# Fitting a nanobody to a helical face of a Methanobrevibacter protein

The surface this nanobody covers is mostly helical. One helix presents a tyrosine and an isoleucine among charged side chains and asparagines, and neighbouring helices and loops extend this mix of oily and polar groups. The target is a formylmethanofuran dehydrogenase subunit E domain-containing protein from Methanobrevibacter.

Target sequence: MIKKFEDVTKFHGHECPGSAIGYKAAKIAAEKLNINPSEDEEIVAIVENDSCAVDSIQVVLSCTFGKGNLIFNDYGKGVYTIINRKENKAIRLSMKESFNPMKINPEFGSLKEKERNSSINNEEKKLLSKVTSEICNYIINMPDDEIFSIEEVKIDIPEKANIYKSIVCDKCGELTSEHRLKKYGKERVCIPCYESLKNK

Starting nanobody: EVQLVESGGGLVQPGGSLTLSCAASGFTFSDYFMAWYRQAPGKKRELVAGIFSSGQAGYMDSVKGRFTISRDNAKNSVYLQMNSLRAEDTAVYYCAAFGDENDSDYNYWGQGTLVTVSS

Modelled complex:
């Protein structure tokens, strides 16, 4: 059963336009790929940014960082690729240049600026919350092709995550997954310790 | 008992104009995001324009510059001024009200009014 936007906001902790965008992306993918969330191990999401939208993809599609079926490519791009391994299908959703959530209501931008500068009063905080909710409703109810370019794609299906043992870092003693340890001389050290030793 | 009642639909020639009205009752109208949707035969219902509780308006690209949404909080009414009408604007037009997103039970729809653009 597909989660509601309310489930996303409970998980994320508040509303934001990014979470509404990600909710739309996830809903489009679920419809076009015939996704059944109860079979979520067969779904992979590749996200090209780390915005609020990613939380919506995690909640709706059950593609999570911890399960290893959420892949983050740090390009800052408004692009989401959803793969159904079972059906060997993938779609790529790319945010359109013509879509600008900051232009949906100009009051949002001005209120967010006041919030950033710590100059927002309590009445303005209430208004910001209301405007944010209204923007989210607008986004959720927009036609799909007003937000995204949607394309079926062929993509190499990522392999499922491996299970690795955790062993201690020889420098700090903290448990570290073995495939993430770096060799420094004859020692195996965690990445932070490696970087510290290498910069001396 | 919430009601959204649309009016003003009808037959109009291409290039013509119509004004749709939506009278609202049964809720605190001034607190609600209001919108116009349309559904052409065989197509999904789609957003046309929305108007925030503040009076700020948003438009889909297909109608921007031709349609104007407005609200009168004193009359609990929302309007859609449609100018330069085209055949592809033919649809049933629905008024919608969206309340607190934490309780989707406060989202309401009218029954629709038919707009036909034909020579």
């Amino acid at each position: 059963m597909i989660k509601k936007f309310e489930d996303v906001t409970k998980f994320h902790g508040h509303e934001c336009p990014g979470s509404a965008i990600g909710y739309k992306a996830a809903k489009i993918a679920a419809e076009k790929l015939n996704i059944n969330p109860s079979e979520d191990e067969e779904i992979v999401a590749i996200v090209e940014n780390d915005s609020c939208a990613v939380d919506s993809i995690q909640v709706v599609l059950s593609c999570t960082f911890g399960k290893g079926n959420l892949i983050f490519n740090d390009y800052g791009k408004g692009v989401y690729t959803i793969i159904n391994r079972k059906e060997n299908k993938a779609i790529r959703l790319s945010m359109k240049e013509s879509f600008n959530p900051m232009k949906i209501n100009p009051e949002f931008g001005s209120l967010k600026e006041k919030e950033r500068n710590s100059s927002i009063n309590n009445e303005e905080k209430k208004l910001l919350s209301k405007v944010t909710s209204e923007i989210c409703n607008y986004i959720i109810n927009m036609p799909d092709d007003e937000i995204f370019s949607i394309e079926e794609v062929k993509i190499d299906i990522p392999e499922k995550a491996n299970i690795y043992k955790s062993i201690v870092c020889d420098k700090c003693g903290e448990l570290t997954s073995e495939h993430r340890l770096k060799k420094y001389g004859k020692e195996r050290v965690c990445i932070p310790c490696y970087e510290s030793l290498k910069n001396k | 008992e919430v009601q959204l009642v649309e009016s003003g639909g009808g037959l109009v020639q291409p290039g013509g104009s119509l004004t749709l009205s939506c009278a609202a009752s049964g809720f605190t109208f001034s607190d609600y995001f209001m919108a116009w949707y349309r559904q052409a035969p065989g197509k999904k219902r789609e957003l046309v324009a929305g108007i925030f509780s503040s009076g700020q308006a948003g438009y889909m690209d297909s109608v921007k510059g031709r349609f104007t949404i407005s609200r009168d909080n004193a009359k609990n009414s929302v309007y859609l001024q449609m100018n330069s009408l085209r055949a592809e604007d033919t649809a049933v037009y629905y008024c919608a009200a969206f309340g607190d997103e934490n309780d989707s039970d406060y989202n309401y729809w009218g029954q629709g009014t038919l707009v036909t653009v034909s020579s």

Every structure and effect reported here comes from a model's prediction, not from measurement. Numbering runs sequentially along each chain and follows no antibody scheme. CDR1, CDR2 and CDR3 are the nanobody's variable loops. Each variant makes substitutions in the baseline, the best nanobody so far.

## CDR3 and CDR2

Problem: What does F98L, in CDR3, do to the starting nanobody?

Solution: It is predicted to be harmful. Binder F98 rests against target N137 and N141, whereas the leucine variant cannot be placed reliably. A flat ring may cover these amides better than a smaller, branched side chain. The baseline keeps F98.

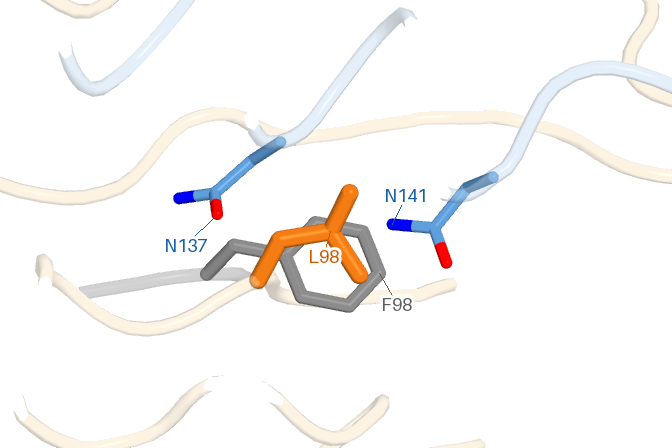
F98L beside target N137 and N141, with the old side chain in gray, the new one in orange and target residues in blue. Each close-up shows one of several predicted models, with close polar atoms joined by dashes; the discussion ignores those that don't recur across predictions.

Problem: How does Q56S, in CDR2, compare with the baseline?

Solution: By the model, this variant is less likely to bind. Binder Q56 lies against target P106. Serine may be too short to reach that ring, though its own position is uncertain. Glutamine stays.

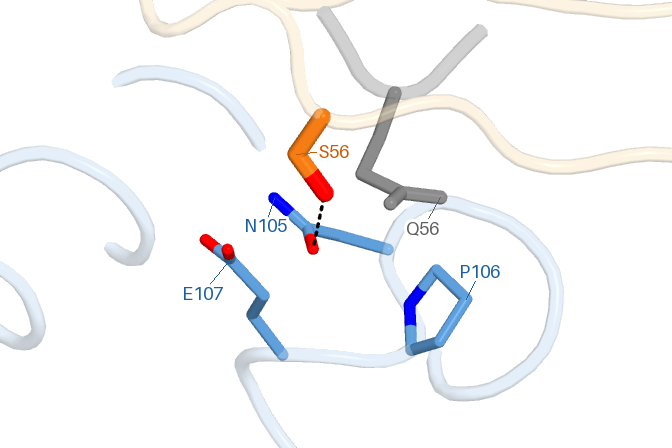
Q56S with target N105, P106 and E107.

Problem: What follows from F52K, also in CDR2?

Solution: The substitution is predicted to be very harmful and is dropped. Binder F52 nestles against target I104, N105, E134 and I135; with lysine, the model finds no dependable arrangement. A positive charge might seem to suit the glutamate, but it probably cannot make up for losing a ring beside the isoleucines.

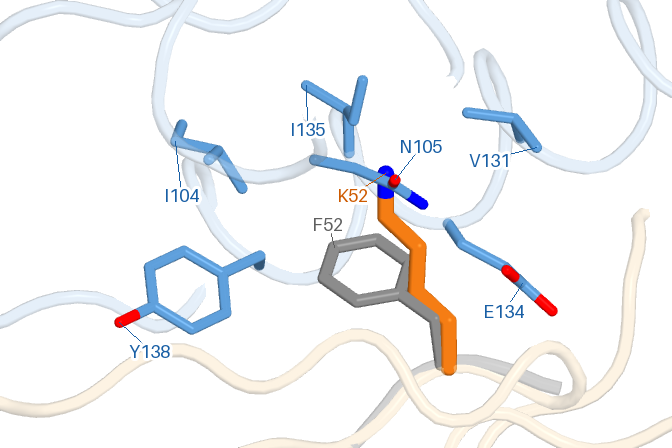
F52K laid onto the baseline pose, near target I104, N105, E134 and I135.

Problem: G50V adds a side chain in CDR2. What is the effect?

Solution: The model makes binding less likely, so glycine remains. Binder G50 only grazes target Y138, and valine's contacts are unresolved. A light contact need not mean spare room: valine may crowd the tyrosine or strain the nanobody's backbone.

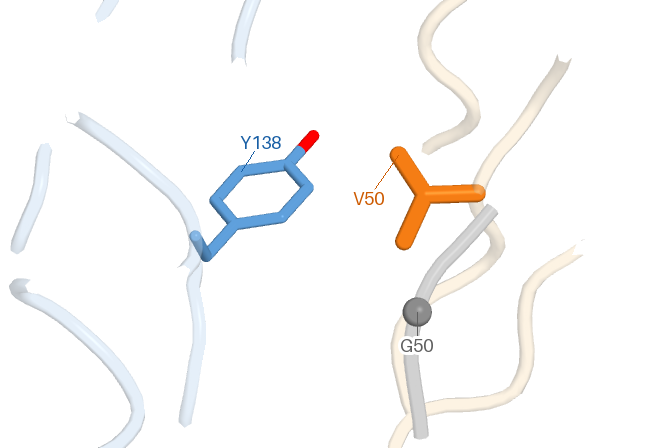
G50V beside target Y138.

Problem: F52Y adds a hydroxyl to the CDR2 ring. How does the variant fare?

Solution: It is far less likely to bind, by the model, and is set aside. The fit against target I104, N105, E134 and I135 gives way to an uncertain placement. An aromatic ring alone is evidently insufficient, perhaps because the hydroxyl lacks room or a hydrogen-bonding partner.

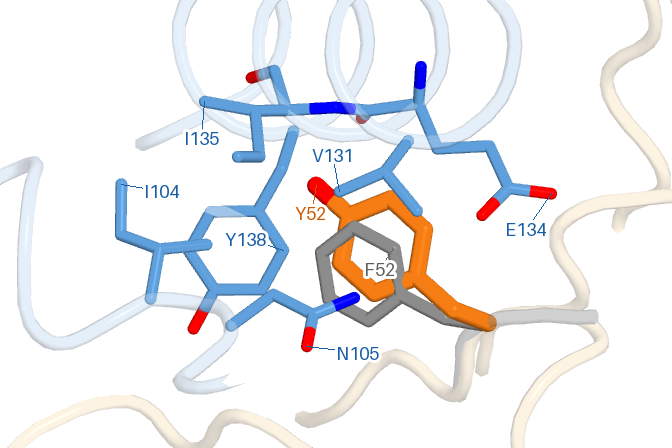
F52Y overlaid on the baseline pose, with target I104, N105, E134 and I135.

## CDR1 and the other binding loops

Problem: What happens when Y32D in CDR1 accompanies F52I in CDR2?

Solution: The pair is predicted to be very harmful, leaving the baseline unchanged. Binder Y32 only brushes target E134, while binder F52 covers the patch around target I104 and I135. Neither replacement can be located with confidence. Isoleucine is oily but may have the wrong shape, and aspartate may repel the glutamate; their effects cannot be separated.

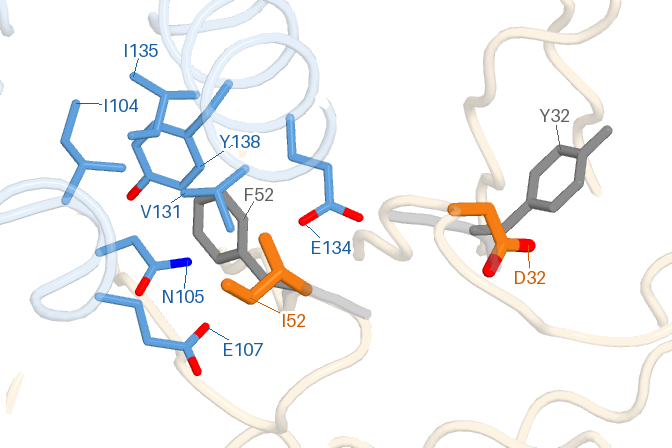
F52I and Y32D laid onto the baseline pose, near target I104, E134, I135 and Y138.

Problem: What does F52Q do in CDR2?

Solution: Binding becomes much less likely in the model, and phenylalanine stays. No trustworthy arrangement replaces the ring's contacts around target I104 and I135. Together with lysine and tyrosine, glutamine suggests that this patch wants a nonpolar group of closely matched shape.

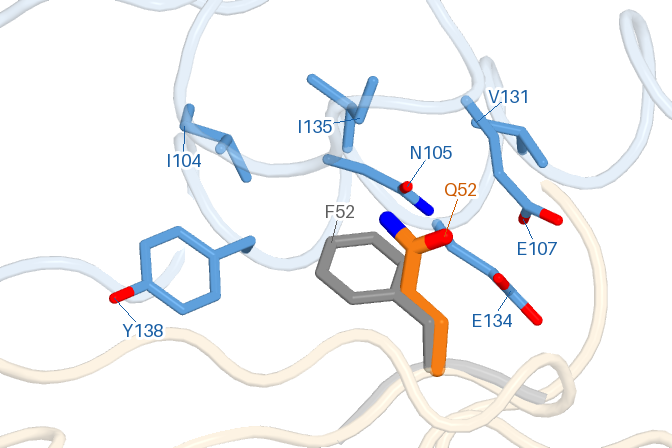
F52Q superimposed on the baseline pose, with target I104, N105, E134 and I135.

Problem: D31S removes a negative charge from CDR1. What results?

Solution: The predicted effect is harmful, so aspartate is retained. Binder D31 forms a salt bridge with target K130. The variant's geometry is unclear, but neutral serine cannot supply that charge pairing, which plausibly explains the loss.

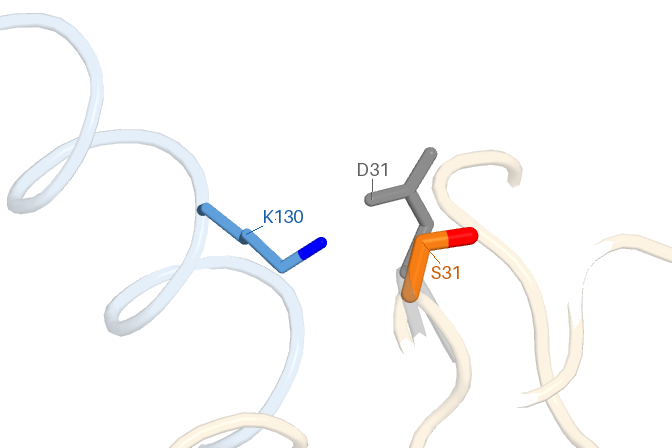
D31S beside target K130.

Problem: How do S54N and G58L, both in CDR2, perform together?

Solution: By the model, the variant is far less likely to bind, and it is not kept. Binder S54 hydrogen-bonds to target E107, and binder G58 lightly touches target Y138. The new contacts are uncertain. Leucine could crowd the tyrosine, but this pair alone cannot show which substitution is responsible.

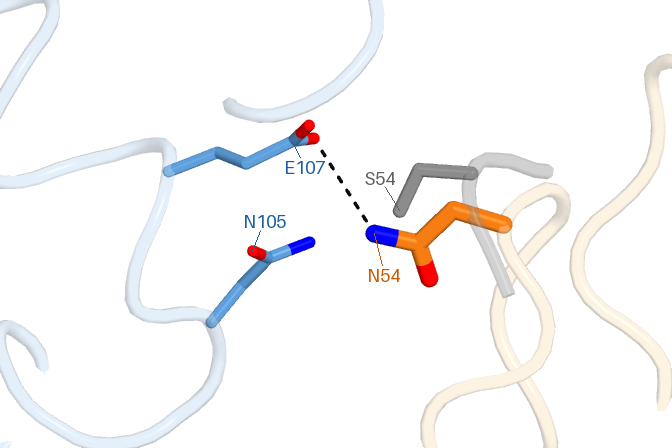
S54N with target N105 and E107.

Problem: What is the outcome of F33Y in CDR1 with G58K in CDR2?

Solution: This combination is predicted to be very harmful and is discarded. Binder F33 lies against target E134 and Y138, with binder G58 at the edge of that same tyrosine. The variant has no well-defined placement. The added hydroxyl, the long lysine or both may overfill this region.

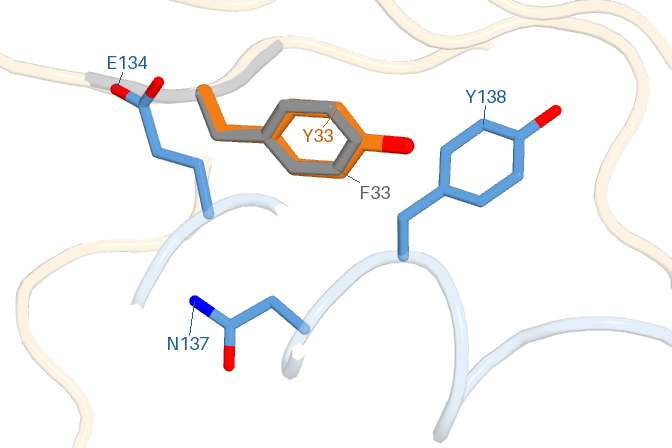
F33Y laid onto the baseline pose, near target E134, N137 and Y138.

Problem: How does a variant with F52K in CDR2 and F98S in CDR3 rank?

Solution: The model rates it much less likely to bind, so the baseline holds. It gives up one ring near target I104 and I135 and another against target N137 and N141, and no reliable complex emerges. F52K alone is already predicted to be very harmful, which leaves serine's share unknown.

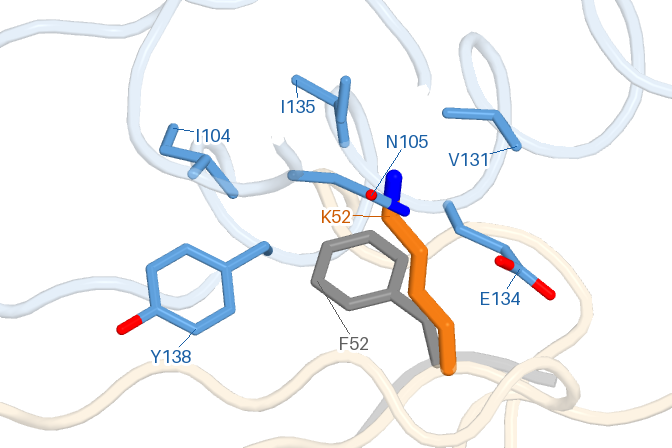
F52K overlaid on the baseline pose, with target I104, N105, E134 and I135.

## The helix around target Y138

Problem: What do F33W in CDR1 and Y59D in CDR2 do together?

Solution: They are predicted to be helpful, and this variant becomes the baseline. Where binder F33 meets target E134 and Y138, tryptophan lies against target N137 and Y138 and hydrogen-bonds to the asparagine. Binder Y59 has a backbone hydrogen bond with target Y138, whereas aspartate scarcely reaches it.

Elsewhere, binder D31 trades its salt bridge to target K130 for a backbone hydrogen bond, and binder F52 exchanges target I135 for Y138. Binder D103 gains a backbone hydrogen bond with target E6. Tryptophan's new bond is a tempting explanation, but neither substitution is tested alone here.

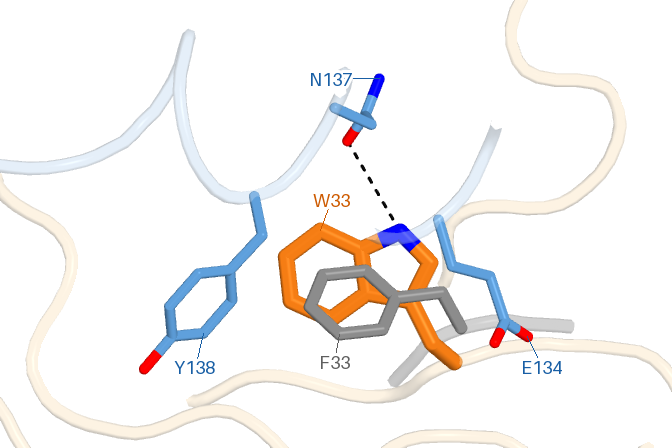
F33W with target E134, N137 and Y138.

Problem: How does this baseline respond to F52P and S53I, neighbours in CDR2?

Solution: It becomes far less likely to bind, by the model, so neither is adopted. Binder F52 contacts target I104, N105, E134 and Y138, and binder S53 hydrogen-bonds to target E134. The variant's placement is doubtful, but both the aromatic ring and the hydroxyl are gone, and proline may also distort the loop.

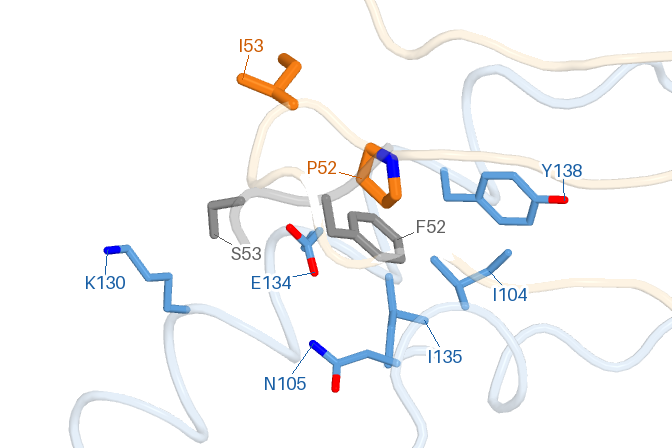
F52P and S53I near target I104, N105, E134 and Y138.

Problem: What does F98L in CDR3 do now that the binder carries W33 and D59?

Solution: Here it is predicted to be very harmful, and phenylalanine is kept. Binder F98 leans on target N137, while leucine again yields no dependable complex. In this setting too, the broad ring seems to help seat CDR3 on the helix.

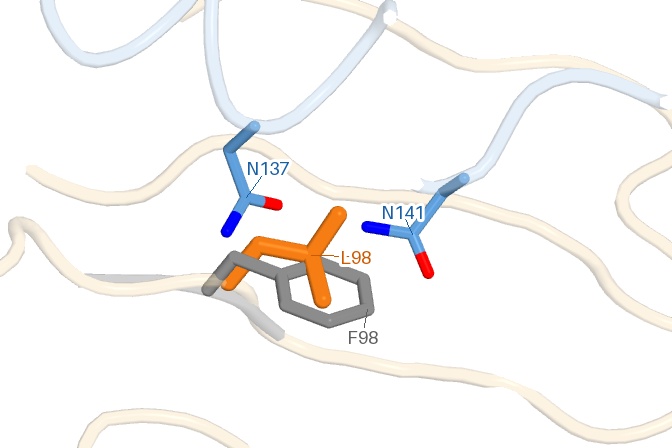
F98L laid onto the baseline pose, beside target N137 and N141.

Problem: What comes of pairing F52Y in CDR2 with N102Y in CDR3?

Solution: Binding is much less likely, by the model, and the pair is dropped. Binder F52 sits against target I104, N105, E134 and Y138, while binder N102 only skims target E6 and E15. Neither tyrosine has a clear position. The earlier F52Y result could account for the loss, so little can be said of N102Y.

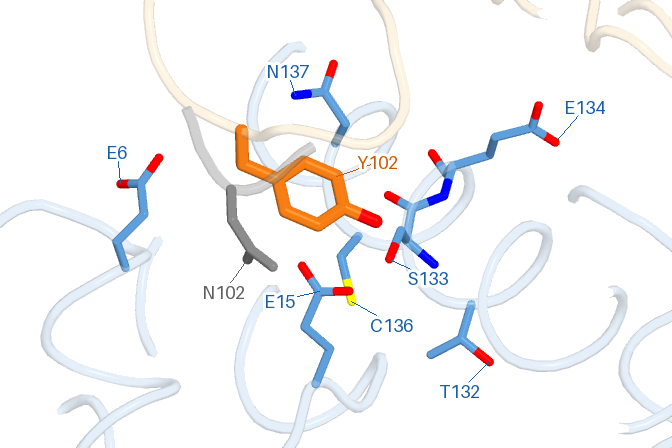
N102Y superimposed on the baseline pose, with target E6, E15, S133 and N137.

## The loop at target N105 and the neighbouring helix

Problem: What is the effect of S54N alone in CDR2?

Solution: It is predicted to be helpful and joins the baseline. In the preceding baseline, binder S54 makes only glancing contact with target N105 and E107. Asparagine hydrogen-bonds to both, probably because its amide reaches farther. Binder W33 also gains contact with target E134 and binder F52 with target I135, while binder Y37 loses its packing against target N141.

This points toward G58L as the difficulty in the earlier pair, although the surrounding sequence differs.

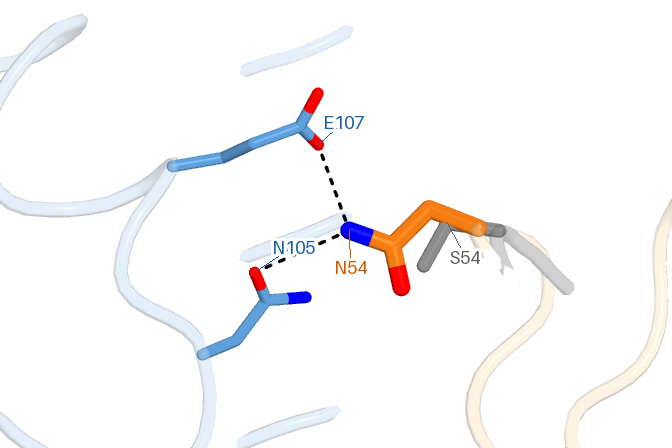
S54N beside target N105 and E107.

Problem: W33F returns this CDR1 position to phenylalanine. How does the variant compare?

Solution: By the model, it is far more likely to bind, and it becomes the baseline. Tryptophan touches target E134, N137 and Y138; phenylalanine keeps the glutamate and tyrosine. In the binder's framework, Y37 and L47 gain packing against target N141, and binder M60 against target M142. Binder N102 loses a hydrogen bond to target E15.

The smaller ring may let the framework settle closer. The result also suggests that Y59D supplies the earlier gain, though it is never tested alone and its sparse contacts do not explain a benefit.

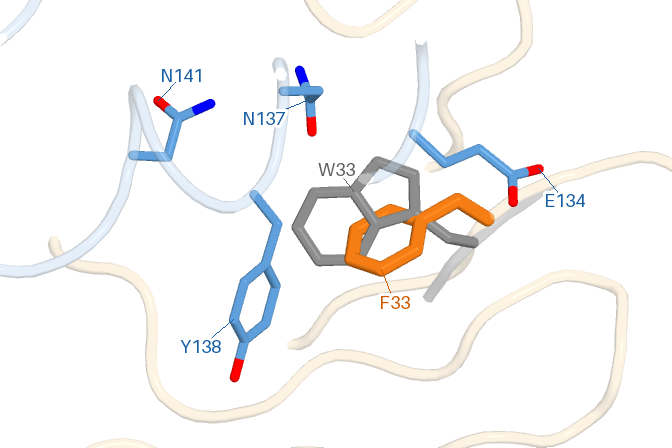
W33F with target E134, N137, Y138 and N141.

Problem: What happens when F98L comes with E101V, both in CDR3?

Solution: The pair is predicted to be harmless, ranking about level with the baseline, which stays in place. Binder F98 covers target S133, E134 and N137, while leucine retains only the asparagine. Binder E101 lies along target S129, K130 and S133 and hydrogen-bonds to the first. Valine instead meets target F5, E15, S133, C136 and N137, preserving a backbone hydrogen bond with target S133.

Hydrogen bonds also shift. Binder S53, G99 and N102 gain them with target E134, N137 and T9 respectively, while binder S104 and Y106 lose theirs with target N137. Binder L47 loses its packing against target Y138. Valine's new contacts may offset the missing ring, but F98L alone is untested on this baseline.

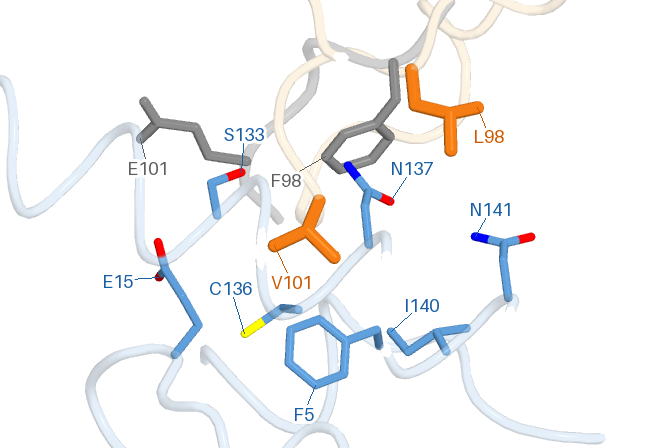
E101V and F98L, with the old binder laid onto the new pose, near target F5, E15, S133, C136 and N137.

## The whole interface

The best design carries S54N and Y59D, with the original phenylalanine at position 33. By the model, it is far more likely to bind than the start, and its interface is predicted with confidence.

Final nanobody: EVQLVESGGGLVQPGGSLTLSCAASGFTFSDYFMAWYRQAPGKKRELVAGIFSNGQAGDMDSVKGRFTISRDNAKNSVYLQMNSLRAEDTAVYYCAAFGDENDSDYNYWGQGTLVTVSS

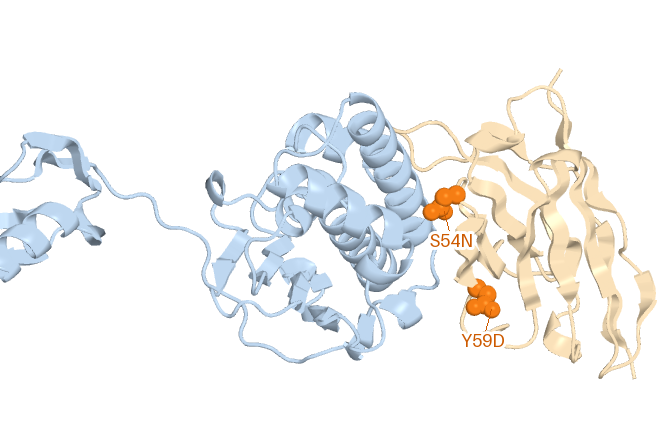
The final complex, with the target in pale blue, the binder in pale orange and the side chains that differ from the start as orange spheres.

The predictions favor closely fitted phenylalanines at the centre: binder F52 against target I104 and I135, F33 against target E134 and Y138, and F98 along target S133, E134 and N137. The binder's framework extends this surface, with Y37, L47 and M60 covering the region around target Y138, N141 and M142.

At the edges, they favor polar side chains: asparagine at binder position 54 to reach target N105 and E107, glutamine at 56 beside target P106, and aspartate at 31 near target K130. Aspartate at binder position 59 has only indirect support.

They argue against replacing binder F52, even with tyrosine, and against tryptophan at 33. Leucine at 98 is tolerated only in the variant that also carries E101V. Binder positions 50 and 58, both close to target Y138, appear best left as glycine, although the evidence for 58 comes only from paired substitutions.